# Fitting a minibinder to a molybdopterin synthase sulfur carrier subunit

The surface this binder covers is a patch of β-strands and neighboring loops, with exposed hydrophobic side chains and an acidic edge. It belongs to a molybdopterin synthase sulfur carrier subunit from Planctomycetota. All structures and effects on binding described here are computed, not measured.

Target sequence: MNCNRLSYNLSSGIRFTSRYQSAELPMAITIEVPSVLQAQCDGVDEIQLNASTVGDALHQLKSQSPDLYAAVCNEHGHLLTHINLFVNSSMLPKAAVNQHPLTDGDVITLFQIIAGG

Starting binder: SDELIEELEEITYEIFEEIVKNGKPSPELQSDYLERMISLYEEAEKKGDRKAPRMMKIMHKLYEEYILNQ

Predicted starting complex, target first:
Amino acid sequence: MNCNRLSYNLSSGIRFTSRYQSAELPMAITIEVPSVLQAQCDGVDEIQLNASTVGDALHQLKSQSPDLYAAVCNEHGHLLTHINLFVNSSMLPKAAVNQHPLTDGDVITLFQIIAGG
Amino acid sequence: SDELIEELEEITYEIFEEIVKNGKPSPELQSDYLERMISLYEEAEKKGDRKAPRMMKIMHKLYEEYILNQ
């Protein structure tokens, strides 16, 4: 009986109990927050998320840490000009940020540095 | 460690203060900030800090982008 219901739930896309869905969570990634931005998230230096793209991670950040989000992104979900974003050690071009795929264990680093001029 | 954190906070405060006063840091302050950050993470790496190698690569990329490639 229950095996048949679980089979139907998996094949039909019906929401499942957390017992099965938590074992298949998407990519576990970390956002590292440099000290200049930590005031925007109560002094937190790392945020753990489950996301498939950098854009997905930033969208979740909007809900979880709205003050940090407002410090790094504009109202359209694009990085502000003075914010640099790295995945692991690679700086992403701002146009490529939102669609950049993530893999398990990836680290997103946000850095605020303003070039003088 | 606590000493590294204090130094990073001091440098970050100097940058923030310059932004408030002038809208942006001077090129000299920005170069000094990045060179100090590189030195601090080099020291942290010698002490076995797990994050220091990645942070060193990030700092060198920023230095190239904002100091060398103007």
């Amino acid at each position: 009986m229950n095996c048949n219901r679980l089979s139907y739930n998996l094949s039909s896309g019906i929401r499942f109990t957390s017992r099965y869905q938590s074992a298949e969570l998407p990519m576990a990634i970390t956002i590292e927050v440099p000290s200049v931005l930590q005031a925007q998230c109560d002094g937190v230096d790392e945020i753990q998320l489950n996301a498939s793209t950098v854009g997905d991670a930033l969208h979740q950040l909007k809900s979880q840490s709205p003050d940090l989000y407002a410090a790094v992104c504009n109202e359209h979900g694009h990085l502000l000009t003075h914010i640099n974003l790295f995945v692991n050690s690679s700086m992403l071009p701002k146009a490529a940020v939102n669609q950049h795929p993530l893999t398990d264990g990836d680290v997103i680093t946000l850095f605020q540095i303003i070039a003088g001029g | 460690s606590d000493e590294l954190i204090e130094e990073l906070e001091e440098i970050t405060y100097e940058i923030f203060e310059e932004i408030v006063k002038n809208g942006k840091p001077s090129p000299e302050l920005q170069s000094d900030y990045l060179e100090r950050m590189i030195s601090l993470y080099e020291e942290a790496e010698k002490k076995g800090d797990r994050k220091a190698p990645r942070m060193m690569k990030i700092m060198h990329k920023l230095y190239e982008e904002y100091i060398l490639n103007q």

The 70-residue binder has three helices and initially meets the target mainly through helix 3. Each variant mutates the best binder so far, called the parent.

## Ile19→Tyr, Pro25→Val, Gln30→Lys, Met59→Val

Ile19 in helix 1 rests on target Ile114, and Met59 in helix 3 on target Phe111. Gln30 in helix 2 grazes target Ile113, while loop residue Pro25 makes no lasting contact. These mutations are predicted to make the design bind worse. No reliable pose emerges, so the cause is unclear.

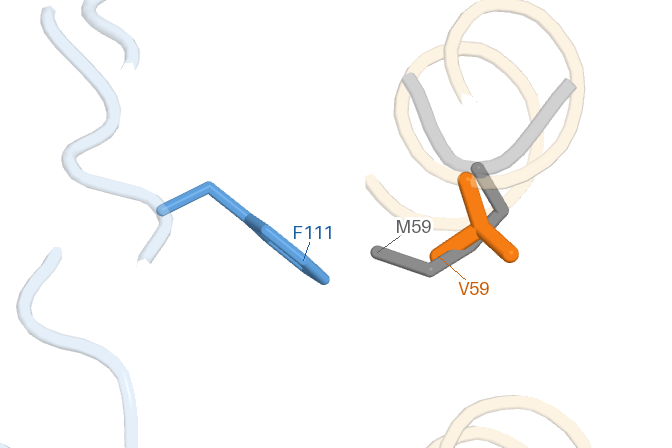
Met59→Val beside target Phe111, with the old side chain gray, the new one orange and the target blue. These views use one predicted model apiece and draw its polar contacts as dashes; the description keeps to bonds found in a majority of the models.

## Lys24→Ser, Lys51→Leu, Leu62→Val

Lys24 sits in a loop without stable contacts. In helix 3, Lys51 forms a salt bridge with target Glu46, and Leu62 nestles among target Asn84, Phe86, Met91 and Phe111. With these mutations, predicted binding comes out weaker than the parent's. The placement is uncertain; losing the charge pair or shortening a central side chain could be responsible.

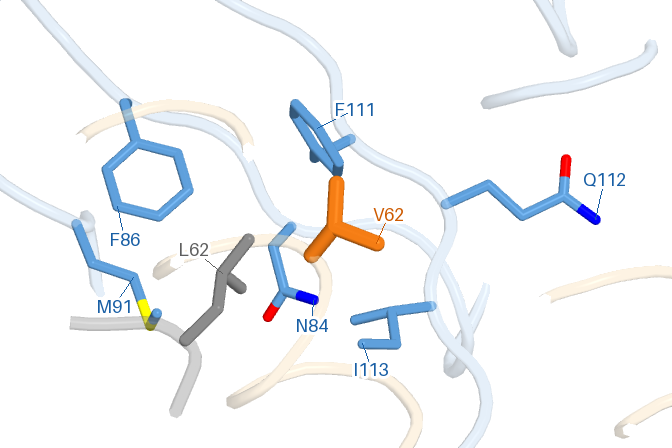
Leu62→Val, overlaid on the parent's pose, near target Phe86, Met91 and Phe111.

## Ile19→Leu, Lys51→Arg, Pro53→Val, Lys61→Ala

Ile19 touches target Ile114 and Lys51 pairs with target Glu46. Along helix 3, Pro53 has no regular partner and Lys61 lies against target Phe86. This set yields a tighter predicted binder, which becomes the parent.

The pose shifts. Arg51 pairs with target Glu32, Ala61 skims target Phe86 and Met91, and neither Leu19 nor Val53 holds a contact. Arginine's broad charged tip may suit the acidic edge, and removing proline may steady the helix, but the contributions cannot be separated.

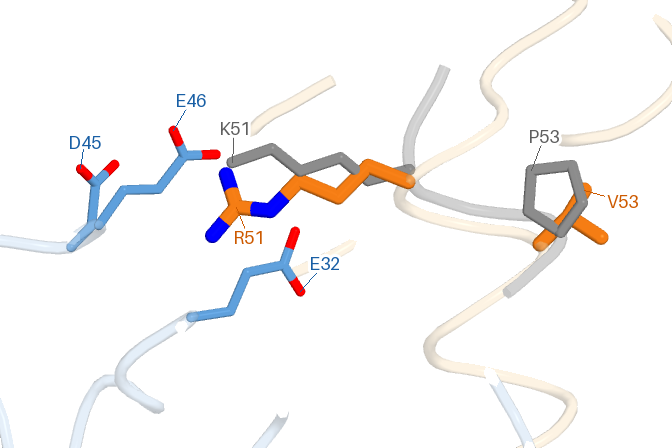
Lys51→Arg and Pro53→Val with target Glu32, Asp45 and Glu46.

## Leu62→Phe

Leu62 still sits among target Asn84, Phe86, Met91 and Phe111. The computed effect of this mutation on binding is a large reduction. No dependable pose remains, suggesting that a rigid ring fits this site poorly despite being hydrophobic.

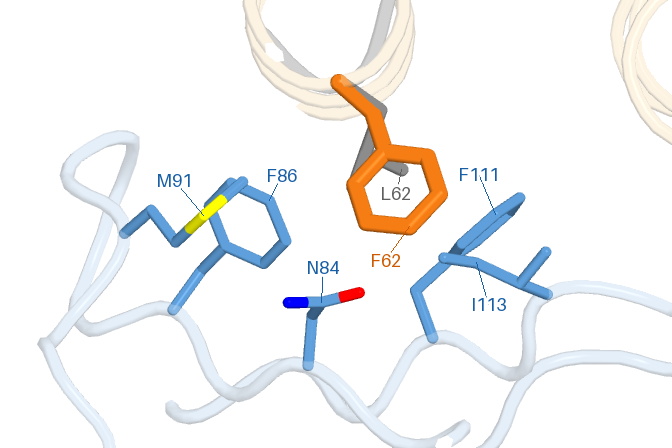
Leu62→Phe, overlaid on the parent's pose, among target Asn84, Phe86, Met91 and Phe111.

## Ala61→Met

Ala61 only brushes target Phe86 and Met91. The methionine variant is predicted to engage the target far less strongly than the parent, and its position is unresolved. Although the starting design accommodated lysine here, the shifted pose may leave little room for a long side chain.

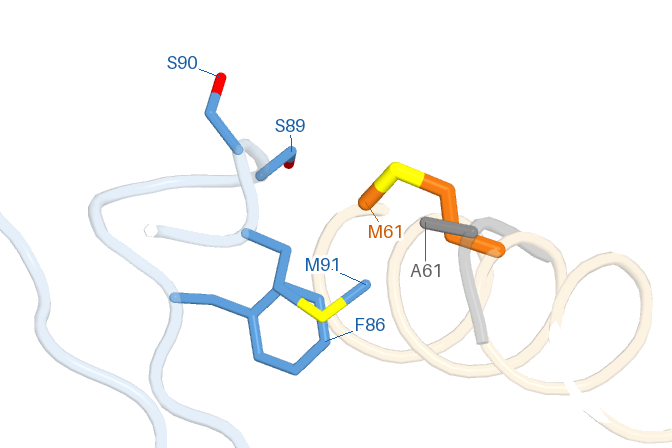
Ala61→Met near target Phe86, Ser89 and Met91.

## Ile5→Val, Tyr41→Lys, Met59→Val

Ile5 in helix 1 and Tyr41 in helix 2 lack stable target contacts, and Met59 now just grazes target Phe111. Predicted affinity improves, and this variant becomes the parent.

Val59 settles against target Phe111, while Val5 and Lys41 stay out of contact. Binder Tyr13 gains target Val36, and binder Val20 loses target Ala115. Compact valine may let the helix sit more snugly, but it also appeared in the first variant, so any benefit seems to depend on context.

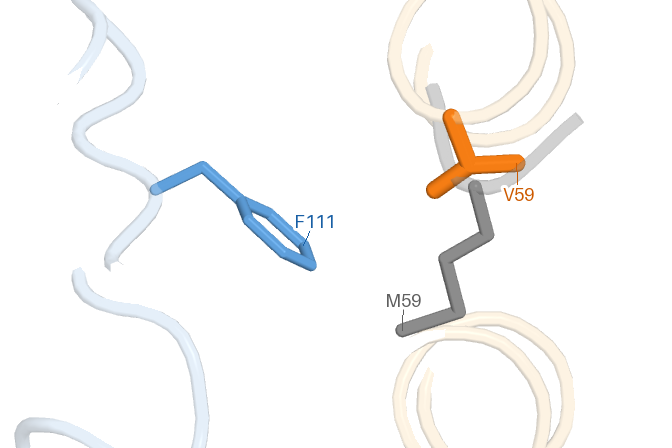
Met59→Val beside target Phe111.

## Glu17→Arg, Arg51→Gln, Ile58→Arg

Glu17 in helix 1 skims target Ile114. In helix 3, Arg51 pairs with target Glu32 and Glu46, and Ile58 covers target Phe86 and Thr109. The mutations make the design bind far worse in the prediction, with no trustworthy pose. Plausibly, removing charge from the acidic edge and adding it over a hydrophobic patch both hurt.

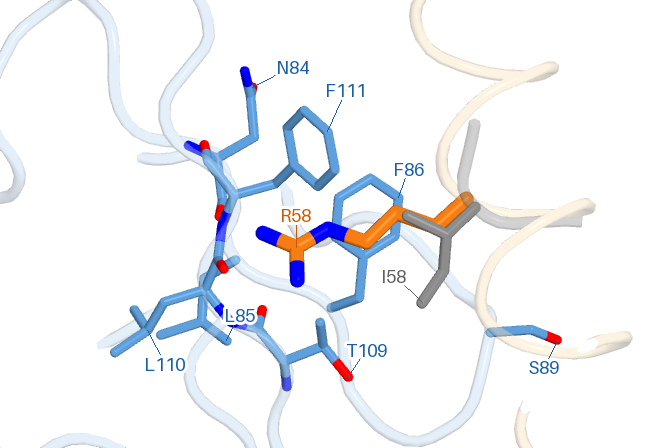
Ile58→Arg, overlaid on the parent's pose, near target Phe86, Thr109 and Phe111.

## Glu9→Ser, Lys57→His, Leu62→Tyr

Glu9 in helix 1 rests on target Pro34 and hydrogen-bonds to target Ser35's side chain and backbone. Lys57 in helix 3 touches target Ser89, and Leu62 occupies its hydrophobic site. With these replacements, modelled binding comes out much weaker and the docking is uncertain. Tyrosine may fit as poorly as phenylalanine, and serine may fall short of Glu9's partners.

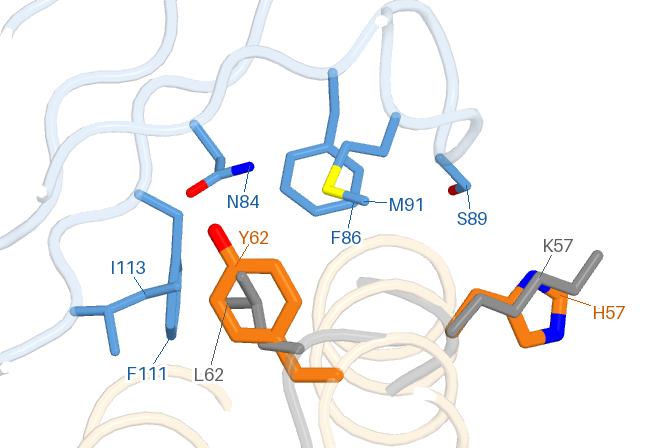
Leu62→Tyr and Lys57→His with target Phe86, Ser89, Met91 and Phe111.

## Tyr13→Phe, Phe16→Ile, Tyr66→Glu

In helix 1, Tyr13 contacts target Val36 and Ile114, and Phe16 contacts target Ile113. Tyr66, late in helix 3, also lies on Ile113 and hydrogen-bonds to target Asn84. The trio yields a much looser predicted binder without a settled pose. Stripping both rings from Ile113 is one possible cause.

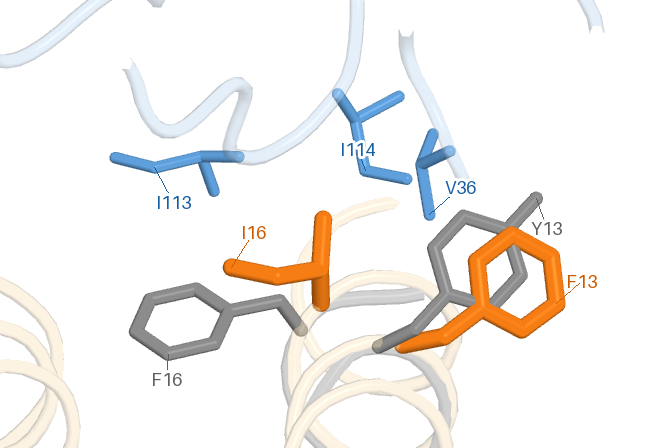
Tyr13→Phe and Phe16→Ile, overlaid on the parent's pose, with target Val36, Ile113 and Ile114.

## Ile58→Val

Ile58 lies over target Phe86 and Thr109. The predicted effect of trimming it by a methyl group is an improvement, and Val58 is carried forward.

Valine keeps both partners and adds target Ser89 and Phe111. Binder Arg51 gains a hydrogen bond to target Asp45's backbone, while binder Arg54 leaves target Asn88. A smaller side chain that remains hydrophobic probably lets helix 3 seat closer to the strands.

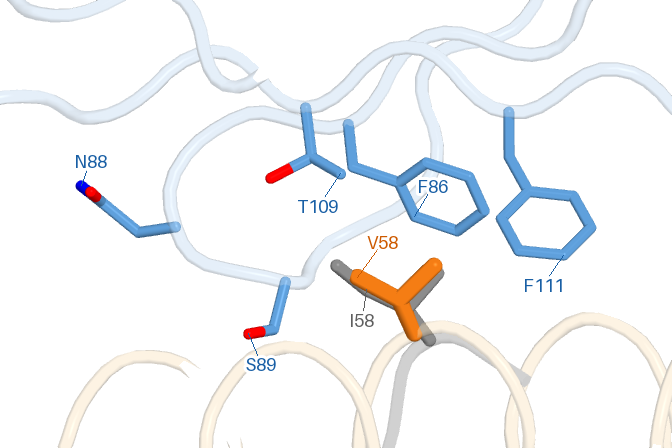
Ile58→Val with target Phe86, Ser89, Thr109 and Phe111.

## Arg51→Lys, Met55→Phe, Ala61→Val

Arg51 forms salt bridges with target Glu32 and Asp45 and hydrogen-bonds to the backbone of target Val33 and Asp45. Further along helix 3, Met55 touches target Phe111 and Ala61 skims target Phe86 and Met91. This variant is predicted to engage the target much less strongly.

Lys51 keeps only the Asp45 salt bridge, probably because an amine cannot span as many partners as a guanidinium group. Phe55 stays on Phe111, and Val61 presses on Phe86 and Met91. Binder Leu62 loses Met91 and binder Arg54 loses its hydrogen bond to target Ser89, so added bulk may also displace the helix.

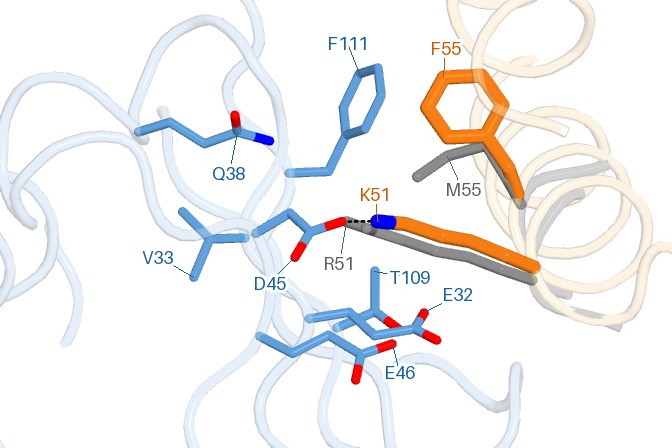
Arg51→Lys and Met55→Phe with target Glu32, Asp45 and Phe111.

## Val20→Ala, Ser31→Ala, His60→Leu

Val20 in helix 1 rests on target Ala115. Ser31 in helix 2 and His60 in helix 3 have no persistent target partners. Predicted affinity worsens.

Ala20 only brushes target Ala115 and Gly116, Ala31 and Leu60 remain out of contact, and binder Val59 loses target Phe111. These changes do not single out a culprit.

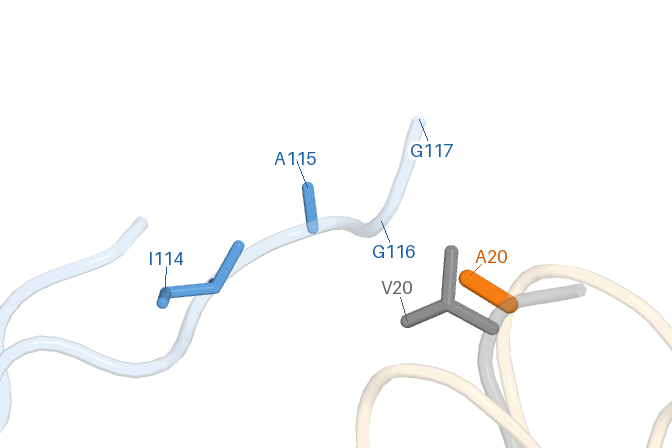
Val20→Ala beside target Ile114, Ala115, Gly116 and Gly117.

## Glu9→Asp, Arg54→Val, Met55→Phe

Glu9 hydrogen-bonds to target Ser35, and Met55 touches target Phe111. Arg54 in helix 3 pairs with target Glu32, leans on target Val107 and hydrogen-bonds to target Ser89 through the backbone. These mutations are expected to make the design bind far worse. Its pose is undetermined, but valine cannot form a salt bridge and aspartate may be too short for Ser35.

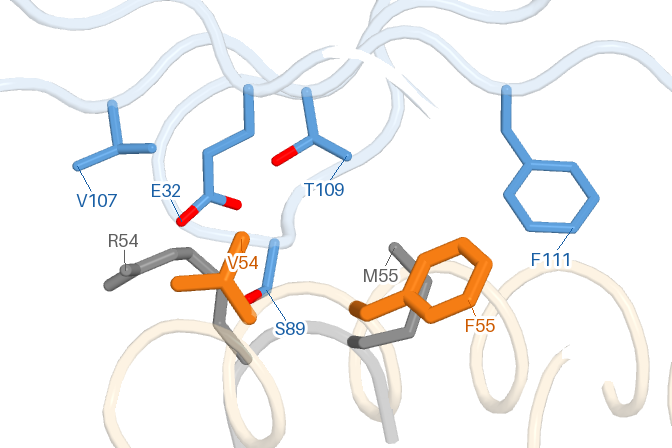
Arg54→Val and Met55→Phe, overlaid on the parent's pose, with target Glu32, Val107 and Phe111.

## Tyr13→Thr

Tyr13 reaches from helix 1 to target Val36 and Phe111. With threonine, predicted binding comes out far weaker. Thr13 touches target Ile114 instead, suggesting that a large ring is needed to cover the original hydrophobic partners.

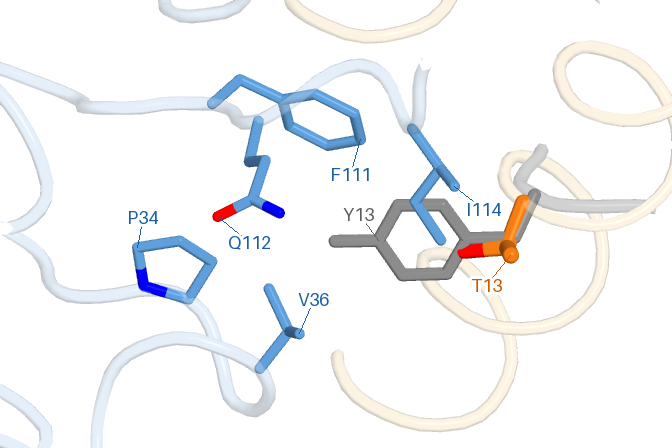
Tyr13→Thr with target Val36, Phe111 and Ile114.

## Glu6→Thr, Arg51→Tyr, Leu62→Met

Glu6 in helix 1 grazes target Ser35, Arg51 holds target Glu32 and Asp45, and Leu62's site now includes target Ile113. The combination yields a much looser predicted binder that cannot be placed reliably. Tyrosine forfeits the salt bridges, and flexible methionine may not reproduce leucine's branched fit.

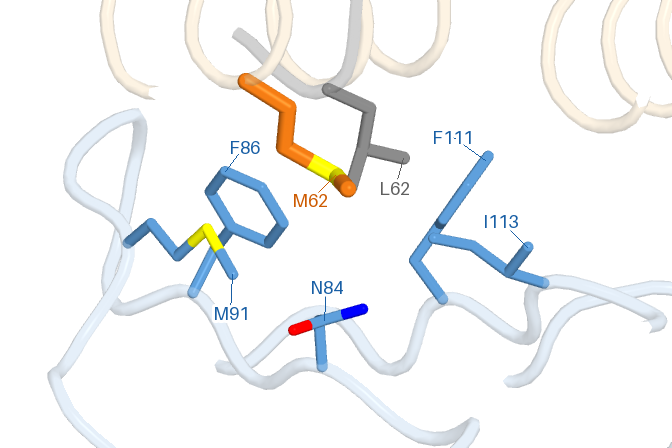
Leu62→Met among target Asn84, Phe86, Met91, Phe111 and Ile113.

## Glu6→Val, Arg54→Lys, Val58→Thr, Glu65→Lys

Glu6 skims target Ser35, Arg54 pairs with target Glu32, Val58 sits against target Phe86 and Phe111, and Glu65 in helix 3 touches target Met91. The computed effect on binding is a steep reduction, with no clear pose. Threonine's hydroxyl may be unwelcome between aromatic rings, though the other mutations could contribute.

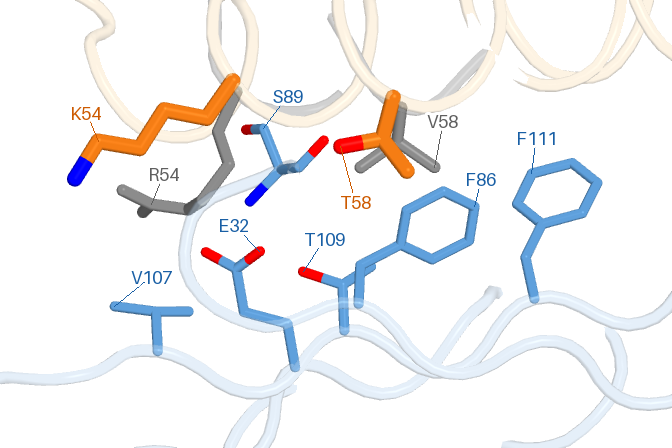
Val58→Thr and Arg54→Lys, overlaid on the parent's pose, with target Glu32, Phe86 and Phe111.

## Val20→Ala, Met37→Leu, Glu65→His

Val20 rests on target Ala115 and Glu65 on target Met91, while Met37 in helix 2 has no stable target contact. This variant is predicted to engage the target more strongly and becomes the parent.

Ala20 lightly touches the target's tail from Ile114 to Gly117, Leu37 stays clear, and binder Glu9 gains target Phe111. His65 remains on Met91, where a ring may suit better than a carboxylate. Ala20 has appeared in both a loss and a gain, so its own effect is unknown.

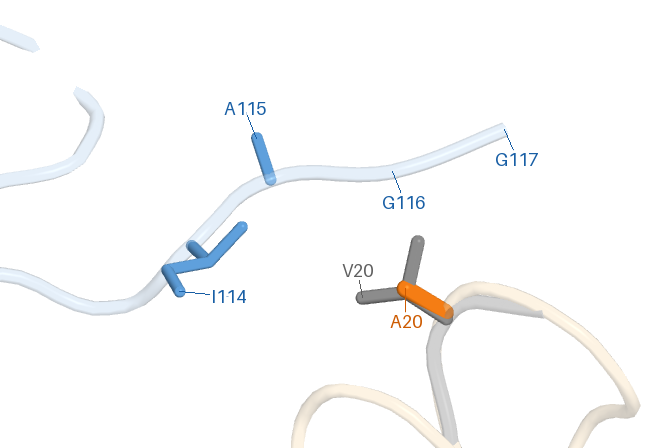
Val20→Ala beside target Ile114, Ala115, Gly116 and Gly117.

## His60→Leu

His60 in helix 3 has no lasting contact with the target. Predicted affinity drops sharply.

Leu60 makes no contact either. Binder Arg51 gains a salt bridge with target Glu32, but binder Glu9, Val58 and Val59 all lose target Phe111. The effect seems indirect, perhaps through how the helices sit together, and may also explain the earlier loss involving Leu60.

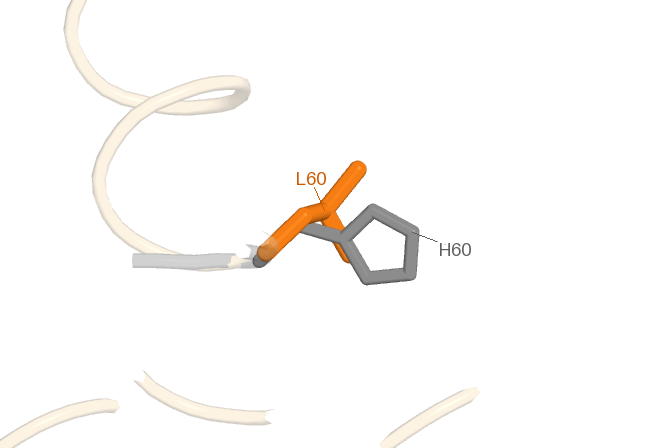
His60→Leu, with no target residue near enough to draw.

## What this target wants

The best design is the Val20→Ala, Met37→Leu, Glu65→His variant, which also inherits Ile5→Val, Ile19→Leu, Tyr41→Lys, Lys51→Arg, Pro53→Val, Ile58→Val, Met59→Val and Lys61→Ala. It is predicted to bind far better than the start, with a confidently modelled interface.

Final binder: SDELVEELEEITYEIFEELAKNGKPSPELQSDYLERLISLKEEAEKKGDRRAVRMMKVVHALYEHYILNQ

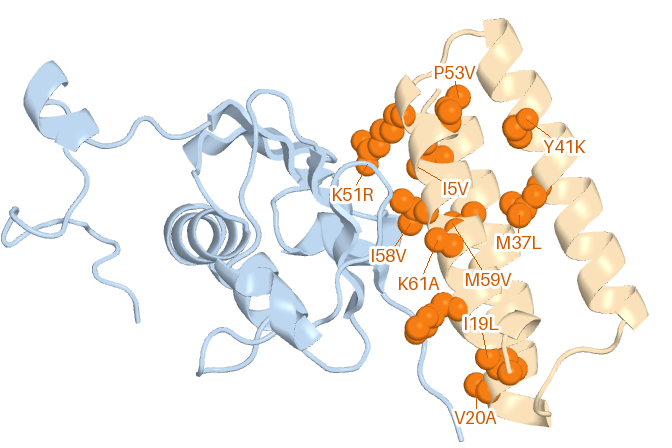
The final complex, with the target pale blue, the binder pale orange and mutated side chains as orange spheres.

The predictions favor modestly sized hydrophobic side chains over target Phe86 and Phe111: binder Met55, Val58, Val59 and Leu62, with a small Ala61 alongside. Around that center, they favor aromatic rings, with binder Tyr13 on target Val36 and Phe111, and binder Phe16 and Tyr66 on target Ile113. At the polar edge, they favor Arg51 and Arg54 for target Asp45 and Glu32, and Glu9 for target Ser35.

Single mutations argue most clearly against phenylalanine at binder position 62, methionine at 61, threonine at 13 and leucine at 60, even though position 60 makes no steady target contact. With weaker evidence from combined mutations, the predictions also disfavor polar side chains at 58 and replacing either arginine.